# A minibinder against an SDR family oxidoreductase: strands, helix and side chains

The target is an SDR family NAD(P)-dependent oxidoreductase from Bacillales, and the sequence used, which may be one domain of it, is: MFQHISLDTEPEGIYVINNAGVLAPNGPIDQNKTEDMIENLQVNLIAPMVITSHFVKHTKHIKTDKRIMNISSASAKYLLPSQSCYSTSKAALDSFSKSISLEQADQPYPVKIAAVYPGVIDTQLQTEIRSVRKEDFPTVDQFIQLEKEGRLQSAEVTAHLLIDLLNSEEFGQPPVVENLVPISG

The starting binder, a 71-residue minibinder, is: RRPLRLPPELANISPFVRAMLEYINELGVGPVRVRFPRDIPGIGLIIVDFYVDDDDGRRRRRPIIIAINDR

The two are predicted to dock like this:
């Protein structure tokens, strides 16, 4: 997996951002398709876990600054009906991030890892959640109202906050970052 | 403002990932190098060579390598 990254010179750091995410399935549990639930877990949880395993294995002998940022969600902690699969996969990603943080703590060149809640961003996932029928997602009007009130954070502002966090000296502690704030310069 | 140069395979990345790449490109000493190796079945990693400081006191900065999983 990571053997194809050119290491002609020893890098200053090697960072991973696990950003892939699927919101589906959206709806009551009795209407969720099995294949959609499997895909949600594969993308949101299993891929970050496998990437982390390969990253640690491939970089174990490289003496550099190593970081993994997992894009999680407040949905991991603050639950809504009809989001059970998404919330479950993101809660598991938080737990995984904490577990790897503990395991790495006494390594000589540890991987610093954090799960990060990016906030309510004007993204394709938020457009998708607003498009779910009210019968399938009774709280959809709250998300439509957020968009109407201009309370969605821009993708650019969130991207800046995430990259600044990833580059910060404190990255990795805490292993779950629930509130993105500007990094003091 | 320097333009972000992407390989053709990344023409349709999400606005959020594009915003991250644009910011990394702005922060770097010069234009970032973005690669998309196709050797991992079902998992595509966007590879970015990122140099944080200009070369006022440093001539051969080693990059920070950033891998982004967006698929």
């Amino acid at each position: 997996m990571f053997q194809h990254i050119s290491l002609d010179t020893e890098p200053e750091g090697i960072y991973v951002i696990n950003n892939a995410g699927v919101l589906a399935p959206n709806g009551p549990i009795d209407q969720n398709k099995t294949e959609d639930m499997i895909e949600n877990l594969q993308v949101n949880l299993i891929a970050p876990m496998v990437i982390t395993s390969h990253f640690v294995k491939h970089t174990k002998h490289i003496k550099t600054d190593k970081r993994i940022m997992n894009i999680s969600s407040a949905s991991a902690k603050y639950l809504l009906p009809s989001q059970s699969c998404y919330s479950t996969s993101k809660a598991a990603l938080d737990s995984f991030s904490k577990s790897i943080s503990l395991e790495q703590a006494d390594q000589p060149y540890p991987v610093k890892i954090a799960a990060v809640y990016p906030g309510v961003i004007d993204t394709q996932l938020q457009t998708e959640i607003r498009s779910v029928r009210k019968e399938d997602f009774p709280t959809v009007d709250q998300f439509i109202q957020l968009e109407k009130e201009g309370r969605l954070q821009s993708a650019e502002v969130t991207a800046h906050l995430l990259i600044d966090l990833l580059n910060s000296e404190e990255f990795g502690q805490p292993p779950v970052v629930e509130n993105l704030v500007p990094i003091s310069g | 403002r320097r333009p972000l140069r992407l390989p053709p395979e990344l023409a349709n990345i999400s606005p959020f990932v594009r915003a991250m790449l644009e910011y990394i490109n702005e922060l770097g000493v010069g234009p970032v190098r973005v690669r998309f190796p196709r050797d991992i079945p079902g998992i595509g990693l966007i590879i970015v060579d990122f140099y944080v400081d200009d070369d006022d006191g440093r001539r051969r900065r080693r990059p920070i390598i950033i891998a982004i999983n967006d698929r």

None of the binders described here has been made or tested; the structures are computed, and every effect on binding is a prediction.

## The third strand meets the first

Trial 1 makes the mutation Ile64Val in the binder's third strand. In the starting design, Ile64 lies against Glu12, Gly13 and Tyr15 of the target. The mutation is disfavored by the calculation, so Ile64 stays. Val64 keeps only the contact with Tyr15. Both side chains are nonpolar, so the likely cause is size: valine is one carbon shorter and covers less of the target here.

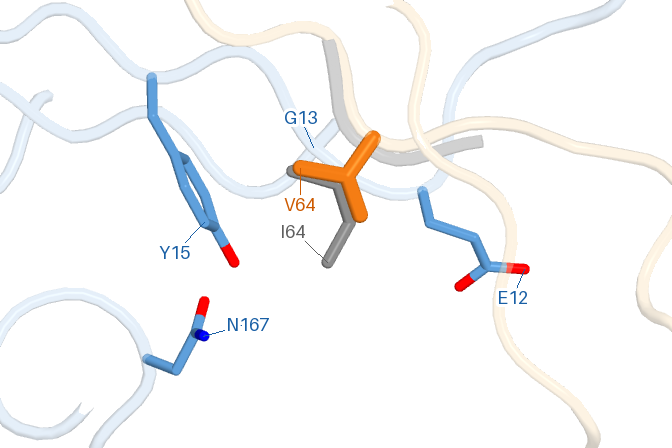
Close-up of Ile64Val, with the old side chain in gray, the new one in orange and target residues Glu12, Gly13, Tyr15 and Asn167 in blue. Only one of the repeated predictions is pictured each time, with dashes for its possible hydrogen bonds; the text goes by what most predictions agree on, which may be fewer bonds.

Trial 2 turns to the first strand with Asp39Ala. Asp39 touches the target's His4 and hydrogen-bonds to it. The alanine version is expected to be a stronger binder, and it becomes the template. Ala39 gives up the His4 contacts and rests against Met1 instead. The whole pose also shifts: Arg35 gains a hydrogen bond to the backbone of His4, while Ile40 reaches Ala47 and Ile43 reaches Val43. Other contacts disappear, including those of Ile40 with Met1 and Leu45 with Phe2. A plausible reading is that a small, uncharged side chain suits a place beside Met1 better than a charged one, though the shift means that the gain cannot be pinned on this one contact.

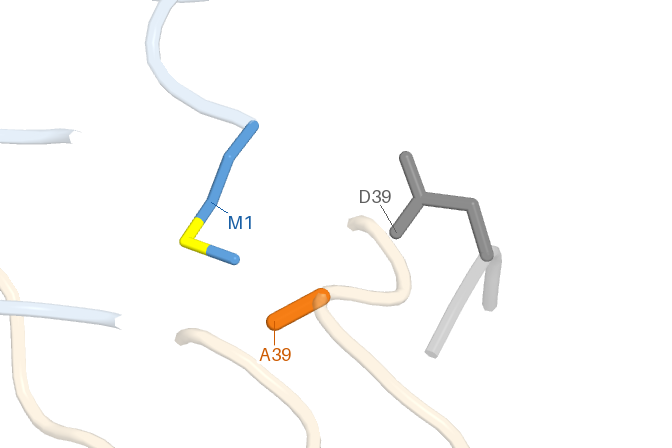
Close-up of Asp39Ala near target residue Met1, with the old binder laid onto the new pose.

## The first helix and the middle of the third strand

Trial 3 moves to the first helix with Phe16Leu. Phe16 sits against Asn19, Thr158, Ala159 and Leu162 of the target. The calculation sees no real difference between the two, and the template keeps Phe16. Leu16 loses Asn19 but picks up Ile121, and it holds on to Thr158, Ala159 and Leu162. The two side chains are both bulky and nonpolar, which probably explains why one can stand in for the other.

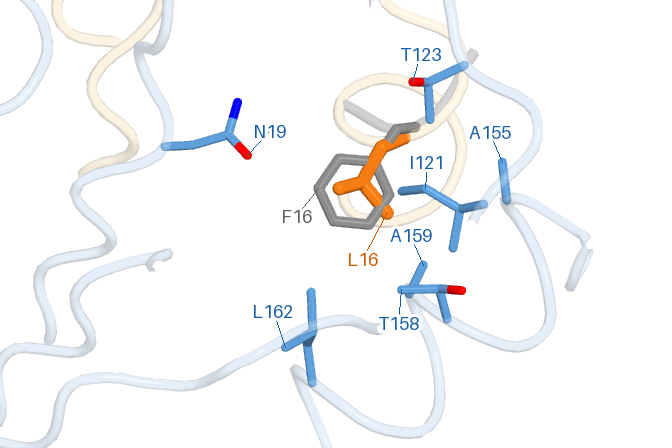
Close-up of Phe16Leu, with target residues Asn19, Ile121, Thr123, Ala155, Thr158, Ala159 and Leu162.

Trial 4 tests Arg62Tyr in the third strand. In the template, Arg62 lies along Gly13 and Tyr15 and hydrogen-bonds to Asn167. The predicted strength is about unchanged, and Arg62 is retained. Tyr62 no longer bonds to Asn167, but it still covers Gly13 and Tyr15 and adds a contact with Glu12. Tyrosine's broad aromatic face may make up for the lost hydrogen bond.

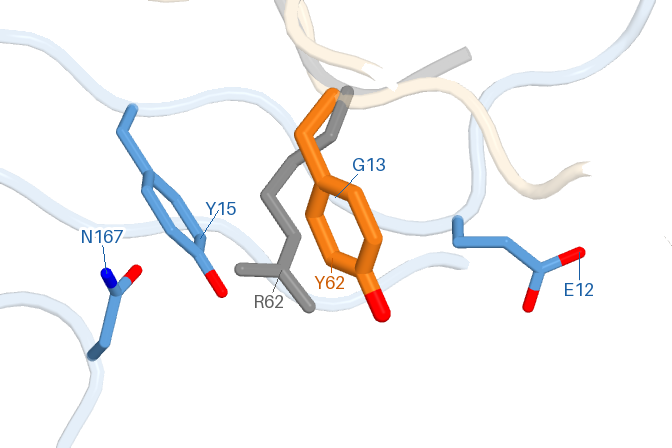
Close-up of Arg62Tyr, with target residues Glu12, Gly13, Tyr15 and Asn167.

Trial 5 makes Ile66Tyr, further along the same strand. Ile66 is in contact with Ile17 of the target, one nonpolar side chain against another. With tyrosine, the modelled interaction gets much weaker, and the mutation is dropped. Tyr66 leaves Ile17 for Tyr15 and Leu166 and forms a hydrogen bond to Asn167, yet the pose shifts and Arg60 loses its hydrogen bonds to the backbone of Glu10 and Pro11. Tyrosine is much larger than isoleucine, so it probably cannot fit here without disturbing the surroundings. One new hydrogen bond is evidently no compensation in the model.

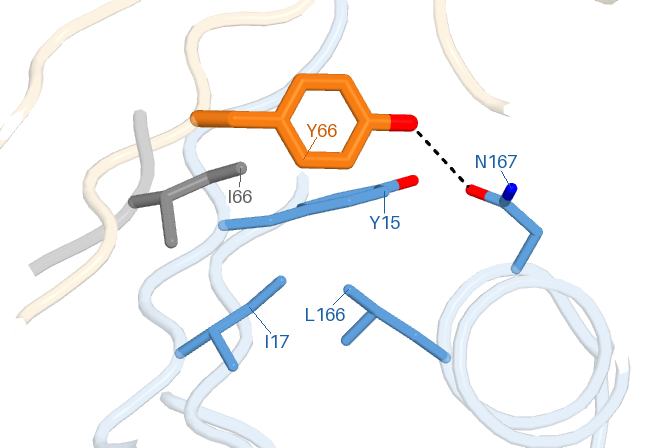
Close-up of Ile66Tyr, with target residues Tyr15, Ile17, Leu166 and Asn167 and the old binder laid onto the new pose.

Trial 6 makes Pro63Arg, still in the third strand. Pro63 pairs with Tyr15 of the target through its backbone, and its side chain makes no listed contact. The mutation is favored by the calculation, and Arg63 joins Ala39 in the template. The backbone pairing now involves both Gly13 and Tyr15, while the new side chain hydrogen-bonds to the backbone of His4 and lies against Ile14. Nearby, Arg61 gains a contact with Glu10, although Arg35 loses its bond to the backbone of His4. The likely advantage is that arginine is long and can form hydrogen bonds with its side chain, which proline cannot.

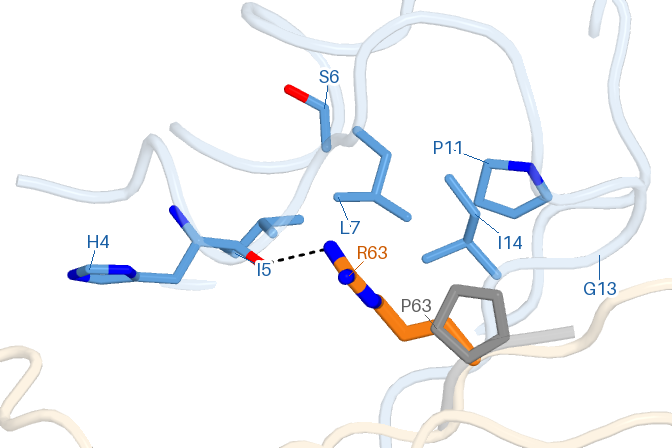
Close-up of Pro63Arg, with target residues His4, Ile5, Ser6, Leu7, Pro11, Gly13 and Ile14.

## Across the first strand, the helix and the second strand

Trial 7 returns to position 39 with Ala39Phe. Ala39 now makes only slight contact with Met1. The outcome is a near tie, so alanine remains. Phe39 does reach more of the target, touching Met1, Val50 and Ile51, and Arg61 exchanges its contact with Glu10 for a hydrogen bond to Thr9. The position evidently tolerates a large nonpolar side chain, but the contacts do not explain why the extra coverage brings no predicted benefit.

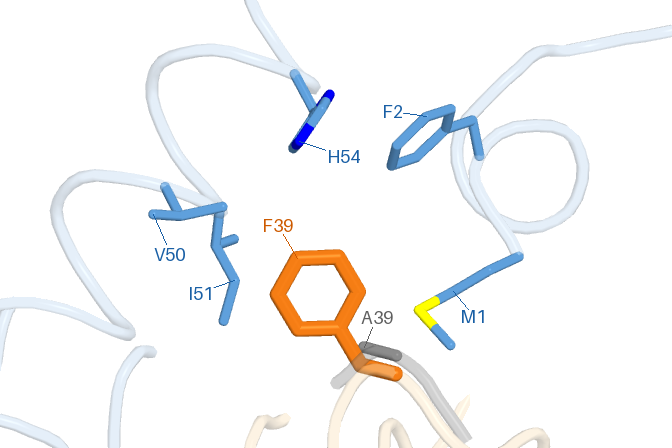
Close-up of Ala39Phe, with target residues Met1, Phe2, Val50, Ile51 and His54.

Trial 8 combines Arg5Tyr/Ile40Leu. Arg5 lies in a loop and has no lasting contact with the target; Ile40, in the first strand, touches Ala47. Together the two mutations leave the predicted binding roughly where it was, and neither is carried forward. Tyr5 remains without a steady contact. Leu40 keeps Ala47 and adds Phe2 and Val50, while Arg61 loses Glu10. Leucine has the same size and nonpolar character as isoleucine, so a similar result is unsurprising, but the pair does not reveal what either mutation does alone.

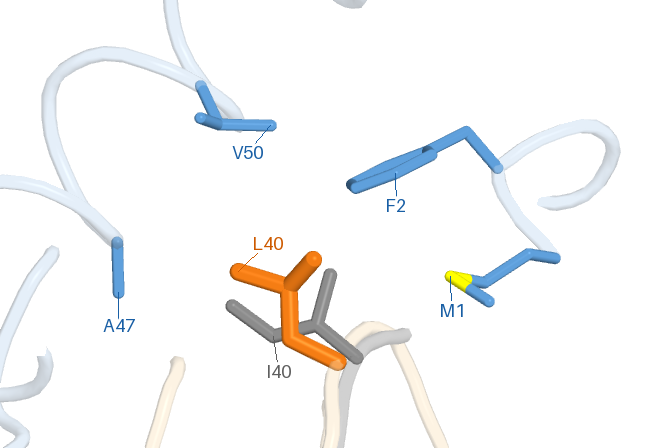
Close-up of the Ile40Leu part of the trial, with target residues Met1, Phe2, Ala47 and Val50.

Trial 9 pairs Ala19Met/Tyr23Phe on the first helix. Ala19 touches Glu156; Tyr23 lies against His160, Ile163 and Asp164 and hydrogen-bonds to Asp164. The double mutant is expected to bind about as well as the template, which stays unchanged. Met19 still meets Glu156. Phe23 loses Asp164 altogether, but it contacts Glu156 and Ala159 as well as His160 and Ile163, and Leu27 gains Ile163 and Asn167. Added nonpolar contact may offset the missing hydrogen bond, although the two mutations cannot be separated.

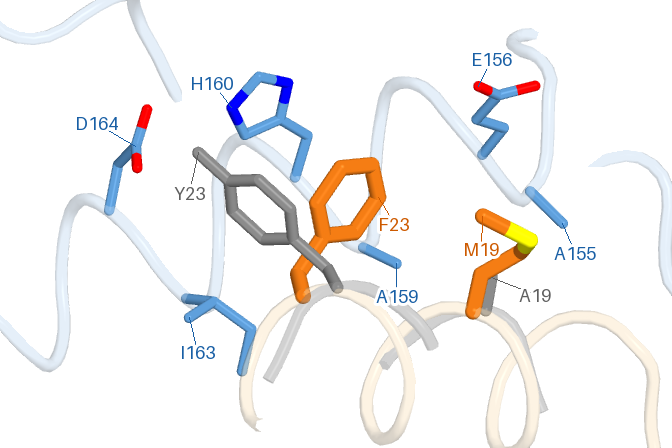
Close-up of Ala19Met/Tyr23Phe, with target residues Ala155, Glu156, Ala159, His160, Ile163 and Asp164.

Trial 10 combines Arg35Asp/Ile43Glu, in the first and second strands. Arg35 has only a glancing contact with His4, and Ile43 sits against Ala47. This pair is strongly disfavored by the calculation, and the template keeps both original residues. Asp35 grazes Met1 instead of His4, and Glu43 still touches Ala47. Farther away, Arg62 loses its hydrogen bond to Asn167, and Asn69 loses its contacts with Ala20 and Gly21. The local contacts change little, so they do not account for the size of the drop. A charged glutamate beside nonpolar Ala47 is one likely contributor, but the charge reversal at position 35 may matter too.

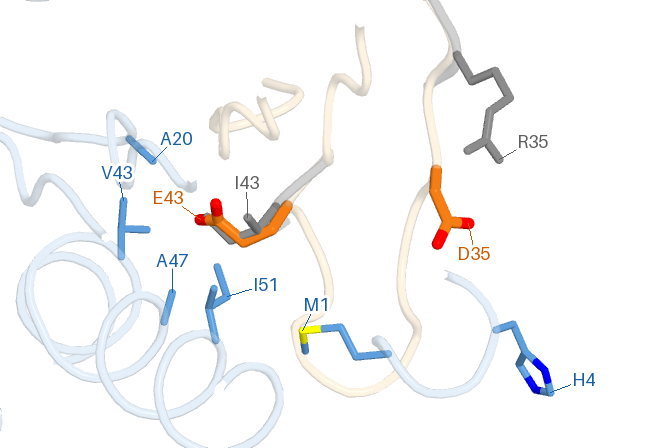
Close-up of Arg35Asp/Ile43Glu, with target residues Met1, His4, Ala20, Val43, Ala47 and Ile51.

Trial 11 examines Ile47Phe in the second strand. Ile47 touches His4. The calculation rates the two versions about equal, and isoleucine stays. Phe47 has no steady contact with the target, and Arg61 again loses Glu10. The contact between Ile47 and His4 therefore seems to contribute little to the prediction.

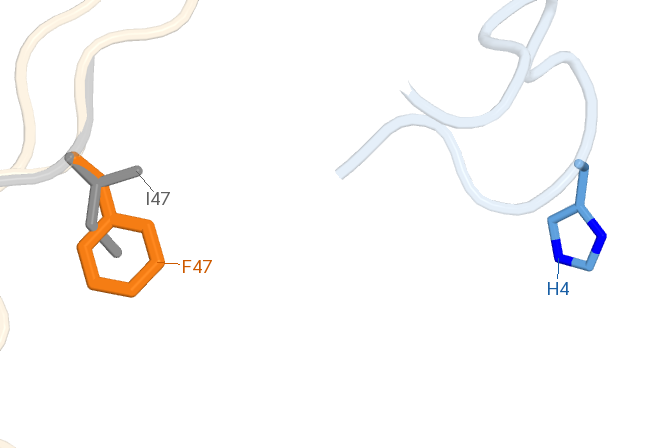
Close-up of Ile47Phe, with target residue His4.

## The first strand again, and the edge of the third

Trial 12 tries Ile40Val. As before, Ile40 lies against Ala47. The modelled interaction is neither clearly stronger nor clearly weaker, so the template is unchanged. Val40 loses Ala47 and only brushes Met1, as might be expected of a shorter side chain. This contact, too, appears to carry little weight by itself.

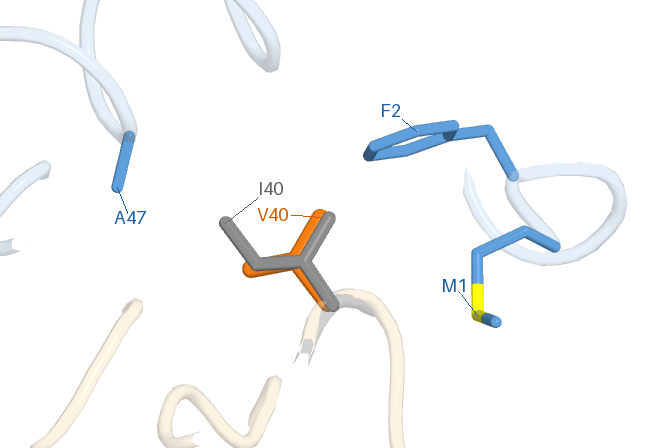
Close-up of Ile40Val, with target residues Met1, Phe2 and Ala47.

Trial 13 joins Arg61His/Ala67Ile in the third strand. Arg61 contacts Glu10 and Pro11, forms a salt bridge with Glu10, and pairs through its backbone with Glu12 and Gly13. Ala67 pairs through its backbone with Ile17, Asn19 and Ala20. The combination comes out level with the template and is not adopted. His61 loses Glu10 but keeps Pro11 and the backbone pairing. Ile67 also keeps its pairing and adds Asn18 and Ile51, while Phe16, Arg62 and Arg63 each lose a contact. The larger nonpolar side chain at 67 may balance the lost salt bridge, but the trial does not isolate either effect.

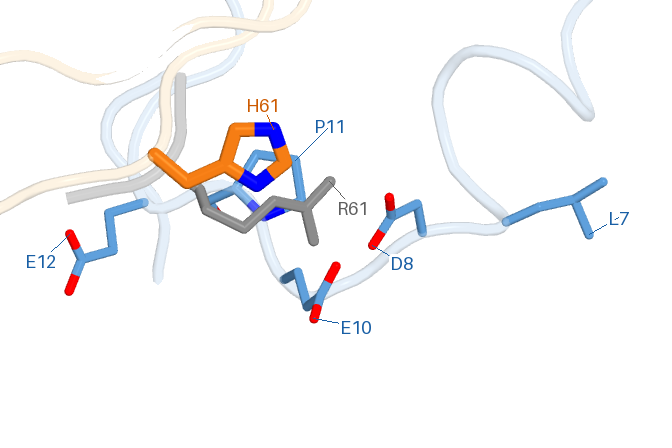
Close-up of the Arg61His part of the trial, with target residues Leu7, Asp8, Glu10, Pro11 and Glu12.

Trial 14 combines Pro37Arg/Ile40Leu in the first strand. Pro37 touches His4, and Ile40 touches Ala47. The pair is expected to make a stronger binder, and both mutations enter the template. Arg37 covers Ile5 as well as His4, and Leu40 meets Met1, Ala47 and Val50. Around them, Ala39 settles against Met1, Ile47 against Ile5, and Ile65 against Phe2. Arginine's longer side chain probably helps by covering more of the target. Leucine at 40 made no clear difference when it came with Arg5Tyr, but without Pro37Arg alone, the credit stays shared.

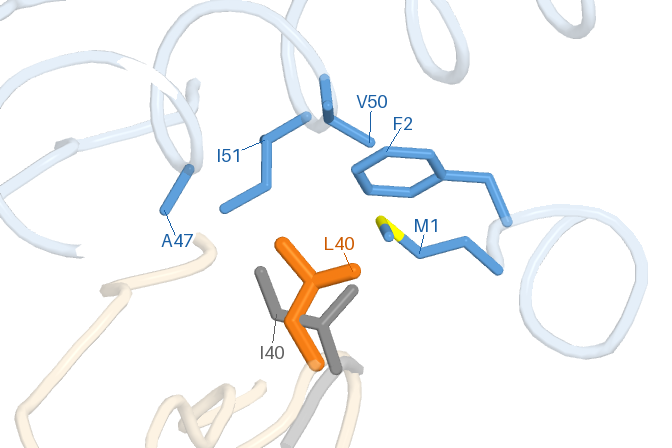
Close-up of the Ile40Leu part of the trial, with target residues Met1, Phe2, Ala47, Val50 and Ile51.

Trial 15 repeats Phe16Leu in this new setting. Phe16 now contacts Asn19, Ala155, Thr158, Ala159 and Leu162. Once more the prediction hardly moves, and phenylalanine stays. Leu16 gives up Asn19 and Ala155, gains Ile121 and keeps the other three. As before, one bulky nonpolar side chain seems able to replace the other.

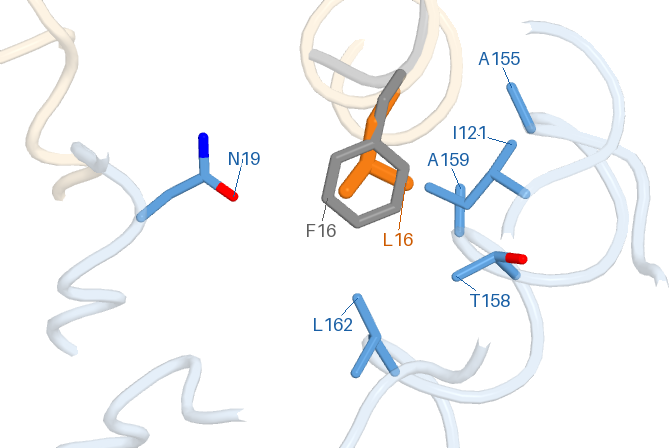
Close-up of Phe16Leu in the later template, with target residues Asn19, Ile121, Ala155, Thr158, Ala159 and Leu162.

## The interface as a whole

The best design overall is the template from trial 14, which carries Asp39Ala, Pro63Arg and Pro37Arg/Ile40Leu. It is predicted to be a far stronger binder than the starting design. Its sequence is: RRPLRLPPELANISPFVRAMLEYINELGVGPVRVRFRRALPGIGLIIVDFYVDDDDGRRRRRRIIIAINDR

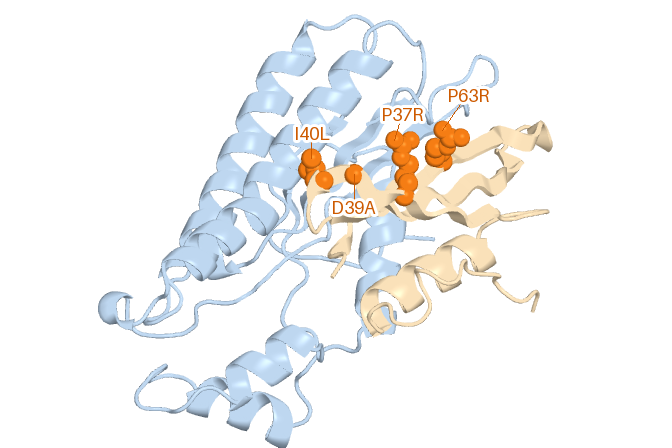
The whole final complex, with the target in pale blue, the binder in pale orange and the side chains that differ from the start as orange spheres.

The predictions favor a binder that pairs its third strand with the target's strand around Gly13 to Ile17 and fills the neighboring surfaces with mostly nonpolar side chains. Within that strand, Ile64 is better kept than shortened to valine, and Ile66 should stay compact and nonpolar, since tyrosine there is costly in the model. Position 63 favors arginine over proline. Position 62 accepts arginine or tyrosine.

On the helix, position 16 needs a bulky nonpolar side chain, and either phenylalanine or leucine serves. Tyr23 can hydrogen-bond to Asp164, but phenylalanine seems acceptable there, at least alongside Met19.

Near Met1, position 39 favors alanine over aspartate, and phenylalanine does no better than alanine. Position 40 accepts isoleucine, leucine or valine, with leucine part of the best design only in company with Arg37. That arginine, lying against His4 and Ile5, is promising but untested alone. A charge at position 43 is best avoided, as is reversing the charge at 35, although the model shows only their combined harm. More contact is not a reliable guide by itself: several mutations here gain contacts without any predicted gain in binding.